Student: The target is a bacterial HMA domain-containing protein, with this sequence: MEQSKIVLLEVGGMSCGGCSANVKRILDSRPGVEYSSVDLSGGRAEVGYRPAETGPEALAAALARAGYAASVPPGGGAV

The starting binder is this nanobody: QVQLVESGGGLVQAGGSLRLSCAASGSPISDYNNGWYRQAPGKERELVAAIIADGDGTYYADSVKGRFTISRDNAKNTVYLQMNSLKPEDTAVYYCAAWRLLYYEFYWGQGTQVTVSS

Computed backbone of the complex, before any changes:
């Protein structure tokens, strides 16, 4: 059984208020995502997820397909 | 800076109940996501339950759903974990956590031991 983890993502391309809502919608729609919180001004997202169903690489890929570059910053590893 | 102190752990027989408490100081817990992690010997620390500050959503590991309930009392600045129908597999050190990873904040308590005997 996989236990939930929490990860921080740096997210590029969020230049407007609608962008942060769009990023949250994309993240929340991924299989295995339990919650997300998006900070527009900081260009960051916090995501709670189930590692058996998704991970930081898959989440970043989903954001990239929508035009939002995403990565795990130094020290931002999953807990 | 947030300081977290757990209490309420102990020895209990399988099928029994315990209530863990996590008293916070330094900042209001309502400003943070709050959760309980547990770590059995030789295993990774795992998230058991969480309350998310925005929207007050609650989340549980599959292994504890229906048996454990997380709650918080903002006036007492305290987070609780009600643990019912305990199993030997629930034996672990339980840690309270408070976090706002958007601001690079993650705080741990010192842990409280829960031991469930068969």
């Amino acid at each position: 059984m996989e236990q939930s983890k929490i990860v921080l993502l740096e997210v590029g391309g969020m230049s407007c208020g609608g962008c942060s809502a769009n990023v949250k919608r994309i993240l929340d729609s991924r299989p295995g995502v339990e919650y997300s919180s998006v900070d527009l001004s900081g260009g960051r997202a916090e995501v709670g997820y189930r590692p058996a169903e998704t991970g930081p690489e898959a989440l970043a890929a989903a954001l990239a397909r929508a035009g939002y570059a995403a990565s795990v910053p130094p020290g931002g590893g999953a807990v | 800076q947030v300081q977290l102190v757990e209490s309420g752990g102990g020895l209990v027989q399988a099928g029994g109940s315990l209530r863990l408490s996590c008293a916070a100081s330094g900042s209001p817990i309502s400003d943070y996501n709050n959760g309980w992690y547990r770590q059995a010997p030789g295993k990774e620390r795992e998230l058991v339950a969480a309350i998310i500050a925005d929207g007050d959503g609650t989340y549980y590991a599959d292994s504890v759903k229906g048996r454990f309930t997380i709650s918080r009392d903002n006036a007492k600045n305290t987070v609780y974990l009600q643990m019912n129908s305990l199993k030997p597999e629930d034996t672990a050190v339980y840690y309270c956590a408070a976090w706002r990873l958007l601001y690079y904040e993650f705080y741990w308590g010192q842990g409280t031991q829960v031991t469930v005997s068969s």

How does it sit on the target?

Tutor: Nothing here has been measured, and all structures and binding outcomes are model predictions. Numbering runs sequentially along each chain, without an antibody scheme.

The binder's CDR3 lies against the target's strands. Its W99 touches target I6 and hydrogen bonds to target Y35 and E46. Binder L101, L102 and Y104 cover a patch including target L8, S37, D39 and R44, while the backbones of L101 and L102 hydrogen bond to target E46 and R44, respectively. In CDR1, N33 also bonds to target E46, and in CDR2, I52 and Y59 meet target Y35. Framework residues and F106 reach the target's loops at Q3, S4 and V79.

We compare each variant with the template, the best design so far.

Student: If Y to T at position 104 were the only difference from the template, would binding stay the same?

Tutor: No, it is predicted to fall sharply. In CDR3, Y104 rests against target L8 and R44, and with threonine the model cannot place the binder reliably. This short side chain probably offers too little in exchange for the ring's contacts.

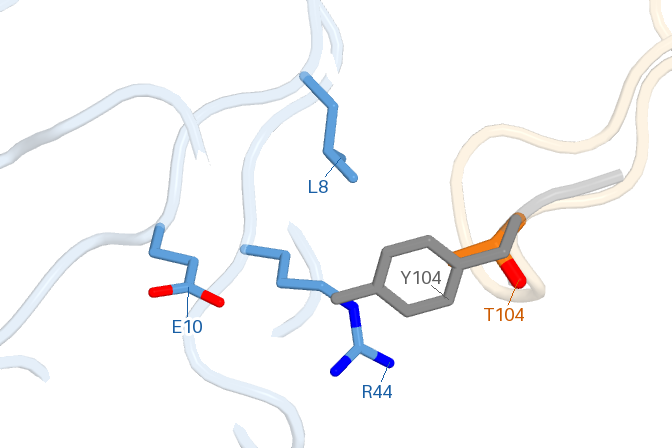
Y to T at position 104, overlaid on the template's pose near target L8, E10 and R44, with the old side chain gray, the new one orange and target residues blue. The close-ups each come from a single predicted structure, whose polar contacts are dashed; the text goes by what most predictions agree on, which may be fewer bonds.

Student: How would you classify N to H at position 33 together with D to G at position 56?

Tutor: As enhancing predicted affinity. H33 keeps the hydrogen bond to target E46 and adds contact with target Y35, while position 56 in CDR2 has no lasting contact either way. A ring that also hydrogen bonds plausibly suits this spot, though the mutations came together and neither can take the credit. Both enter the template.

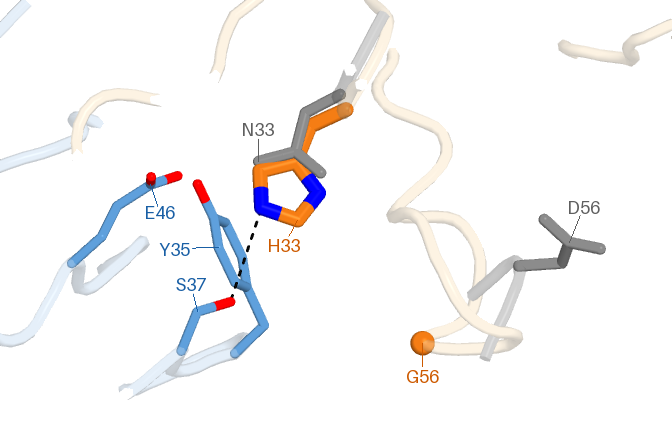
N to H at position 33 and D to G at position 56, with target Y35, S37 and E46.

Student: Which category does Y to I at position 59 fall into?

Tutor: Strongly affinity-enhancing, by prediction. In the template, Y59 touches target E34 and hydrogen bonds to its backbone. Isoleucine gives up that bond but nestles against both E34 and Y35, suggesting that a close nonpolar fit is worth more here. I59 joins the template.

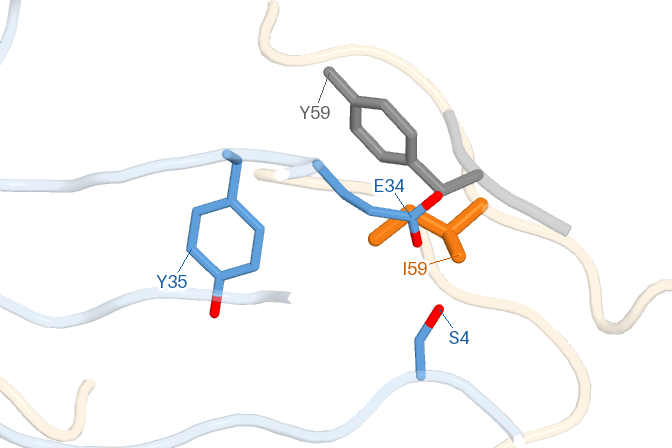
Y to I at position 59, with target S4, E34 and Y35.

Student: Would the variant with L to Q at position 102 bind better or worse than the template?

Tutor: Worse, the model predicts. L102 lies across target S37, V38, D39, R44, A45 and E46, with backbone hydrogen bonds to R44 and E46. Glutamine loses V38, A45 and E46, including the bond to E46. Leucine's branched, nonpolar shape seems to seat the loop better.

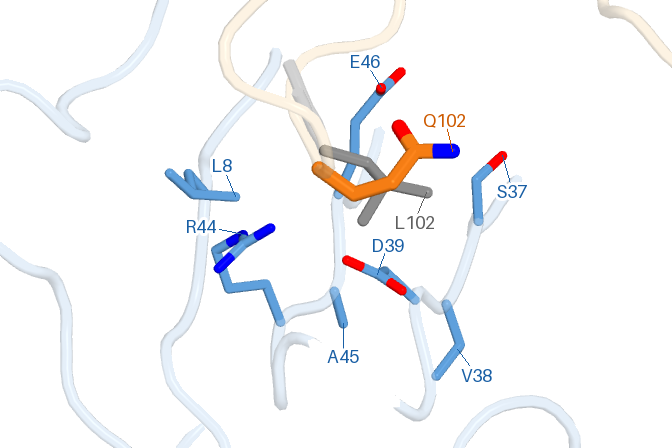
L to Q at position 102, with target L8, S37 to D39 and R44 to E46.

Student: With I to V at position 59 and L to M at position 102, does the binder become less sticky?

Tutor: Yes, it is predicted to be less sticky. The shorter V59 no longer reaches target Y35. M102 keeps the backbone bonds but stops pressing against target R44, A45 and E46. Either loss could matter, and new contacts elsewhere apparently do not compensate.

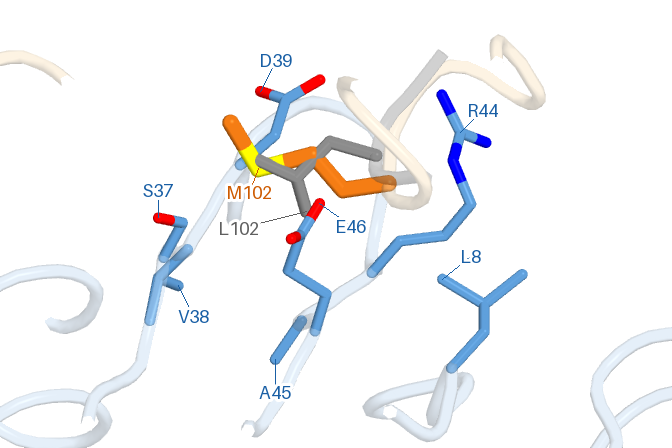
L to M at position 102, with target L8, S37 to D39 and R44 to E46.

Student: Which way does affinity shift with L to I at position 101 and F to Y at position 106?

Tutor: Steeply downward in the prediction, with no trustworthy pose. In the template, L101 touches target I6, V7, L8 and E46, and F106 touches target V79. Branching nearer the backbone might disturb the fit at 101, or a hydroxyl might be unwelcome beside valine. We cannot separate the two.

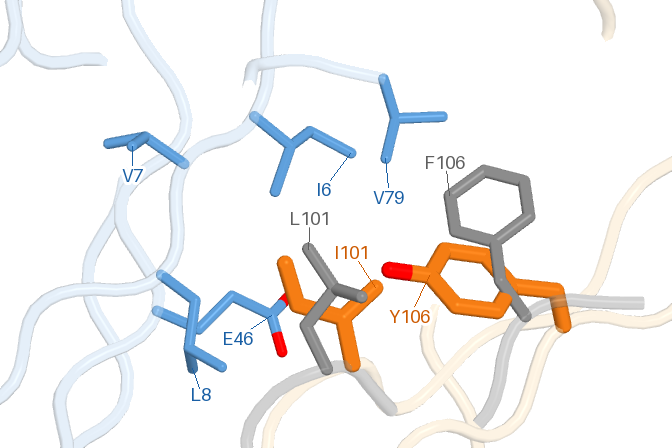
L to I at position 101 and F to Y at position 106, with target I6, V7, L8, E46 and V79.

Student: If only L to S at position 102 differed, would binding hold steady?

Tutor: No, a large decrease is predicted. Serine retains only the backbone bond to target R44, and binder H33 loses its bond to target E46. A new salt bridge from binder E44 to target K5 does not rescue it. Serine is probably too small to cover leucine's patch.

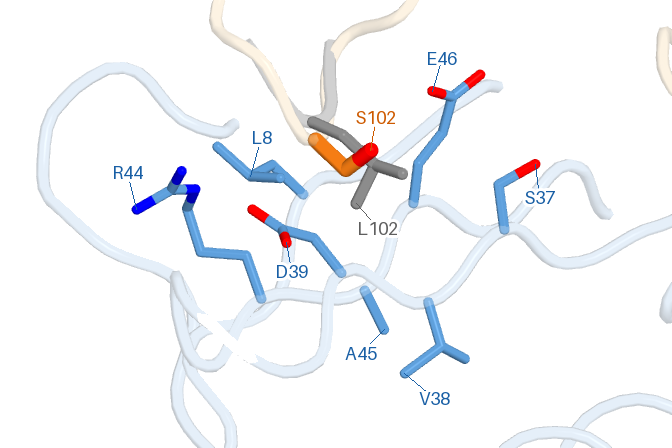
L to S at position 102, with target L8, S37 to D39 and R44 to E46.

Student: Is I to M at position 52 with F to Y at position 106 enhancing, neutral or detrimental?

Tutor: Very detrimental to predicted affinity. M52 still touches target Y35, but Y106 loses phenylalanine's contact with target V79, and binder L102 loses target V38. Both variants containing Y106 fare badly, which casts suspicion on it without isolating it.

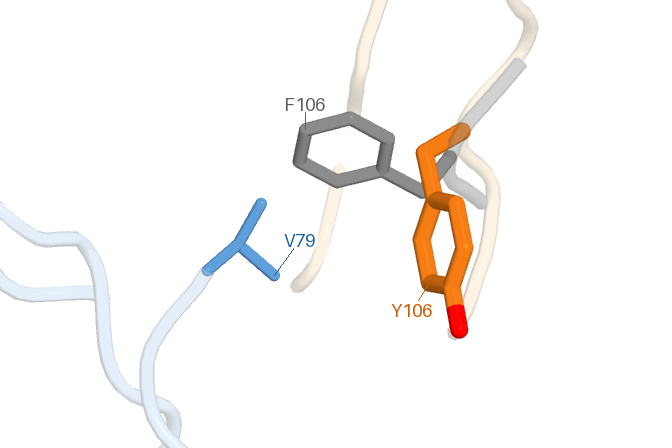
F to Y at position 106, with target V79.

Student: How would you categorise W to L at position 99 with L to K at position 102?

Tutor: As strongly affinity-reducing in the model, which finds no dependable placement. Leucine cannot make W99's hydrogen bonds to target Y35 and E46, and lysine brings a positive charge to the site beside target R44. Either could be responsible.

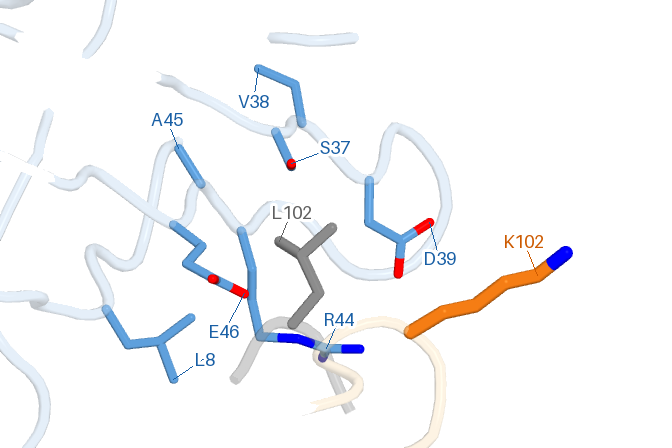
L to K at position 102, overlaid on the template's pose, with target L8, S37 to D39 and R44 to E46.

Student: Would I to R at position 52 with W to M at position 99 bind better or worse?

Tutor: Much worse, by prediction, and the pose is uncertain. Arginine puts a long, charged chain where I52 meets target Y35. Methionine is nonpolar but lacks tryptophan's flat ring and hydrogen bond donor. Both mutations may disturb the fit around that tyrosine.

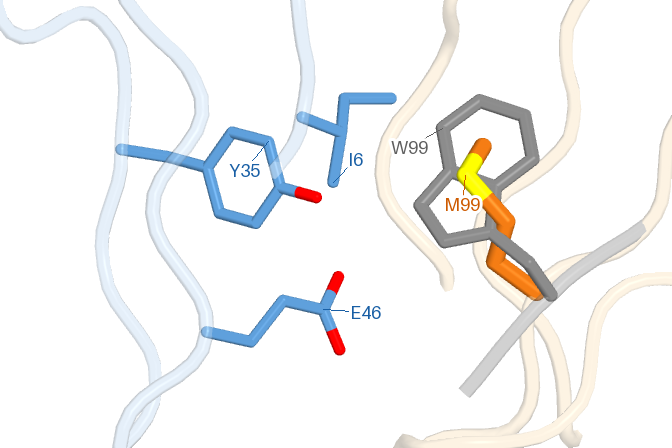
W to M at position 99, overlaid on the template's pose, with target I6, Y35 and E46.

Student: Does H to M at position 33 make the binder less sticky?

Tutor: Yes, far less sticky in the prediction. Methionine still touches target Y35 but loses the hydrogen bond to target E46, and binder L102 loses its backbone bond to that same glutamate. Position 33 appears to need a polar group as well as bulk.

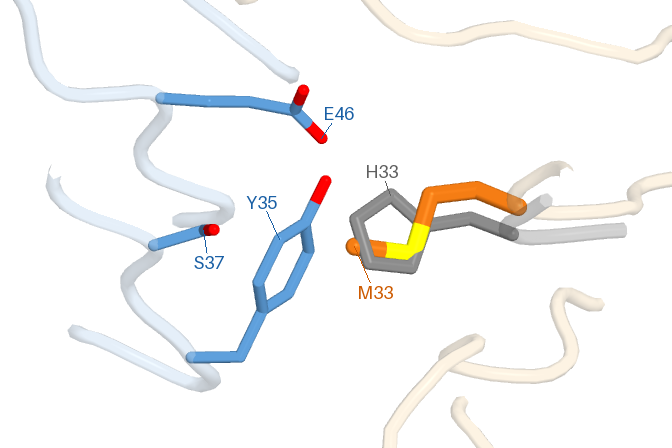
H to M at position 33, with target Y35, S37 and E46.

Student: In which direction does Y to D at position 104 move affinity?

Tutor: Neither; predicted affinity is about unchanged. Aspartate trades the ring's contacts with target L8 and R44 for a salt bridge to R44, and binder L101 also loses L8. Charge pairing seems to offset those losses, which neutral threonine could not do. The template keeps Y104.

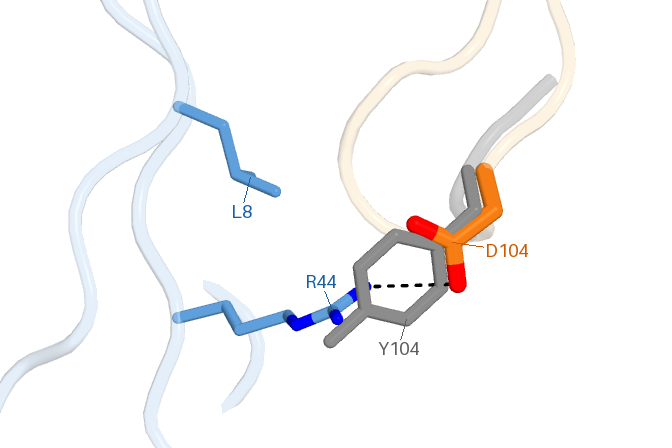
Y to D at position 104, with target L8 and R44.

Student: If L to K at position 102 and Y to L at position 103 were the only differences, would binding be unchanged?

Tutor: No, it is expected to drop steeply, and no reliable pose emerges. Y103 only grazes target D39 and R44, so losing L102's broad contact is the likelier cause, although Y103 might help shape CDR3.

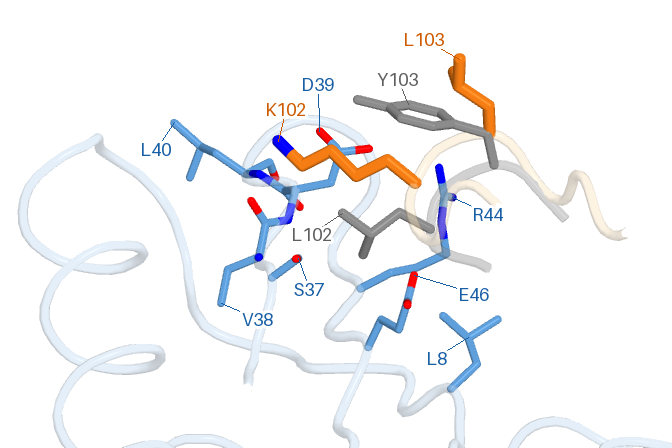
L to K at position 102 and Y to L at position 103, overlaid on the template's pose, with target L8, S37 to L40, R44 and E46.

Student: How would you classify I to T at position 52?

Tutor: Detrimental to predicted affinity. Threonine still touches target Y35, and binder E46 even gains a hydrogen bond to target Q3, so the contacts do not explain the loss. Perhaps a smaller, more polar side chain covers the ring less well.

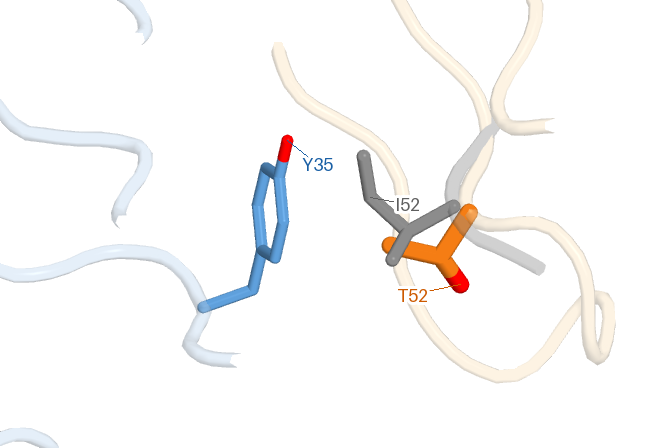
I to T at position 52, with target Y35.

Student: What category fits I to E at position 59 with Y to H at position 104?

Tutor: Strongly affinity-reducing, as modelled, with the binder's placement left in doubt. Glutamate brings a negative charge beside target E34, where isoleucine fitted, and histidine offers target L8 and R44 a smaller, more polar ring. Repulsion at 59 is plausible but is not tested alone.

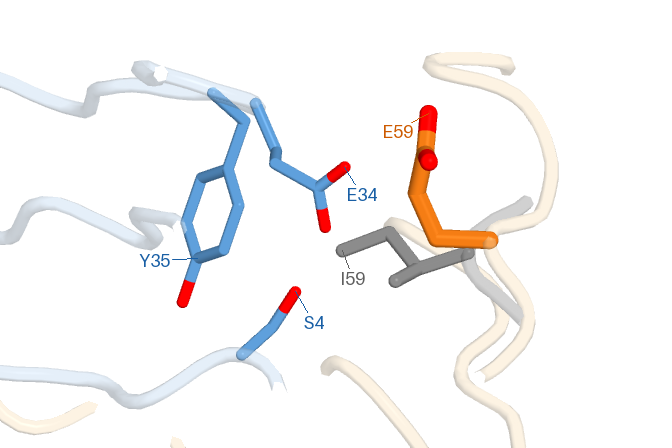
I to E at position 59, overlaid on the template's pose, with target S4, E34 and Y35.

Student: Would I to L at position 59 with W to D at position 99 bind better or worse?

Tutor: Far worse, the model predicts, without settling on a pose. Leucine is a modest change beside target E34 and Y35, whereas aspartate removes tryptophan's ring and sets an acid near target E46. I suspect position 99, but the pair cannot establish that.

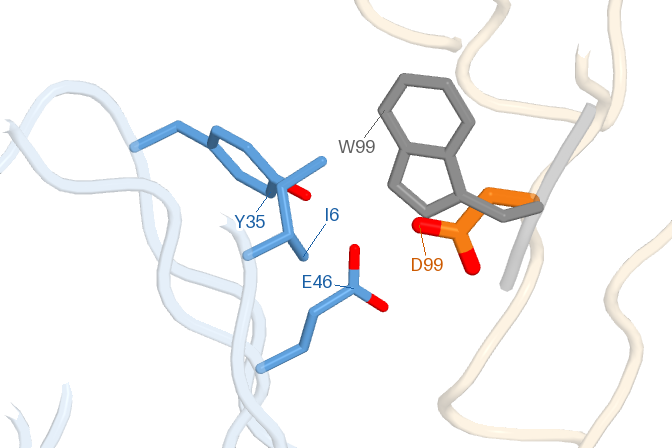
W to D at position 99, overlaid on the template's pose, with target I6, Y35 and E46.

Student: With L to Q at position 102 and Y to R at position 103, does the binder lose stickiness?

Tutor: Yes, a large loss is predicted. The pose shifts, and neither new residue keeps a consistent hold on the target. Q102 alone was less damaging, so R103 appears to add harm in this pairing, perhaps through repulsion from target R44.

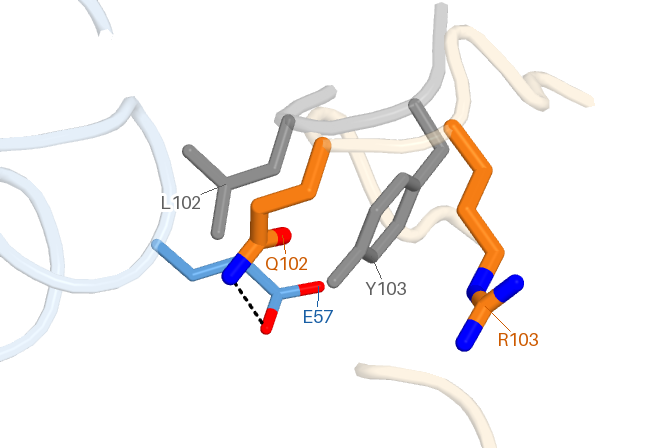
L to Q at position 102 and Y to R at position 103, with the old binder overlaid on the new pose and target E57 drawn.

Student: Which way does W to I at position 99 shift affinity?

Tutor: Sharply downward, by prediction, leaving no convincing pose. This time the mutation at 99 stands alone. Isoleucine might still touch target I6, but its side chain cannot hydrogen bond to target Y35 or E46. Nonpolar character alone seems insufficient.

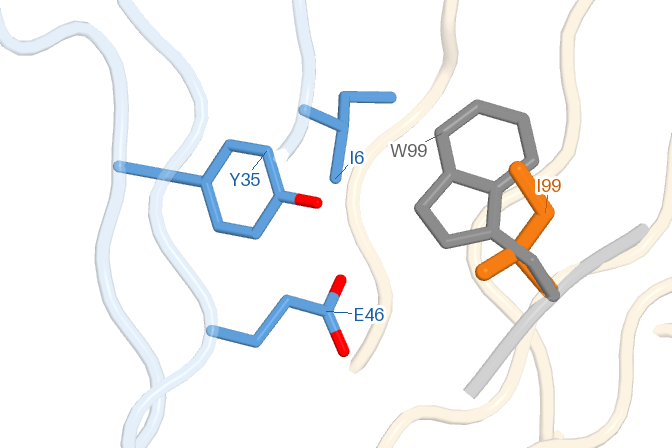
W to I at position 99, overlaid on the template's pose, with target I6, Y35 and E46.

Student: With only L to S at position 101 and L to F at position 102 changed, would binding stay the same?

Tutor: No, it is predicted to weaken greatly, and the pose is unreliable. Serine offers little to target I6, V7 and L8, while phenylalanine may be too bulky between target S37 and R44. Either could unseat the loop's backbone bonds.

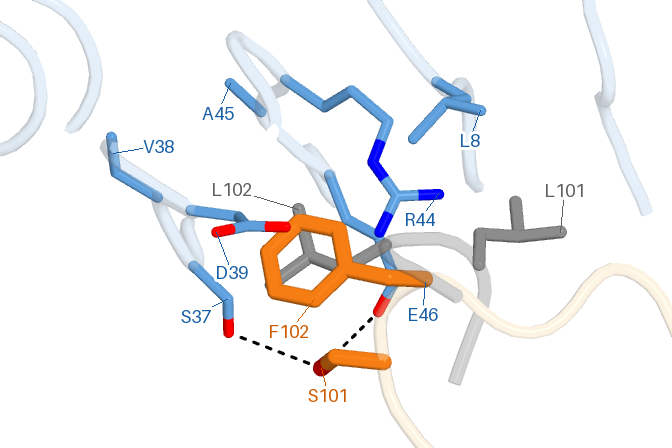
L to S at position 101 and L to F at position 102, with target L8, S37 to D39 and R44 to E46.

Student: Which design comes out best overall?

Tutor: The one carrying N to H at position 33, D to G at position 56 and Y to I at position 59. It is predicted to bind far better than the starting design, with a confidently modelled interface. Its sequence is: QVQLVESGGGLVQAGGSLRLSCAASGSPISDYHNGWYRQAPGKERELVAAIIADGGGTIYADSVKGRFTISRDNAKNTVYLQMNSLKPEDTAVYYCAAWRLLYYEFYWGQGTQVTVSS

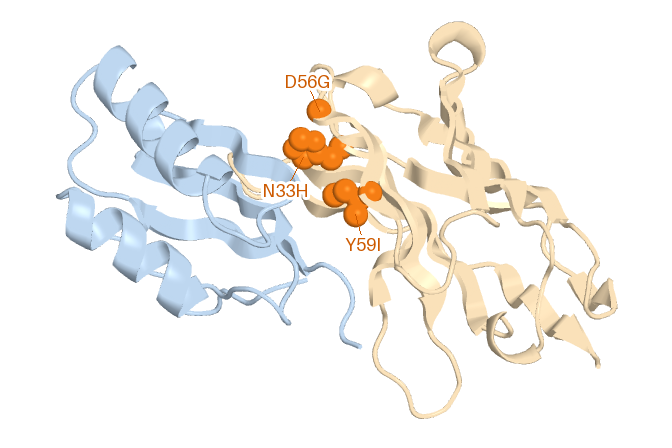
The whole final complex, with the target pale blue, the binder pale orange and side chains that differ from the start as orange spheres.

Student: What does this target want from a binder?

Tutor: The predictions favor a CDR3 seated against its strands, with tryptophan at 99 and leucines at 101 and 102 supplying nonpolar contact alongside hydrogen bonds to target Y35, R44 and E46. The evidence is firmest at 99 and 102, where single mutations hurt. Around target Y35, they favor isoleucines at 52 and 59, and histidine at 33, which also bonds to target E46. Position 104 accepts either tyrosine against target L8 and R44 or aspartate paired with R44. Phenylalanine at 106 remains the safer partner for target V79.

They argue against small or polar replacements at 102, aliphatic replacements at 99, threonine at 52 or 104, and losing the hydrogen bond at 33. Placing like charges beside target E34, R44 or E46 also looks unfavorable, though that evidence comes only from paired mutations.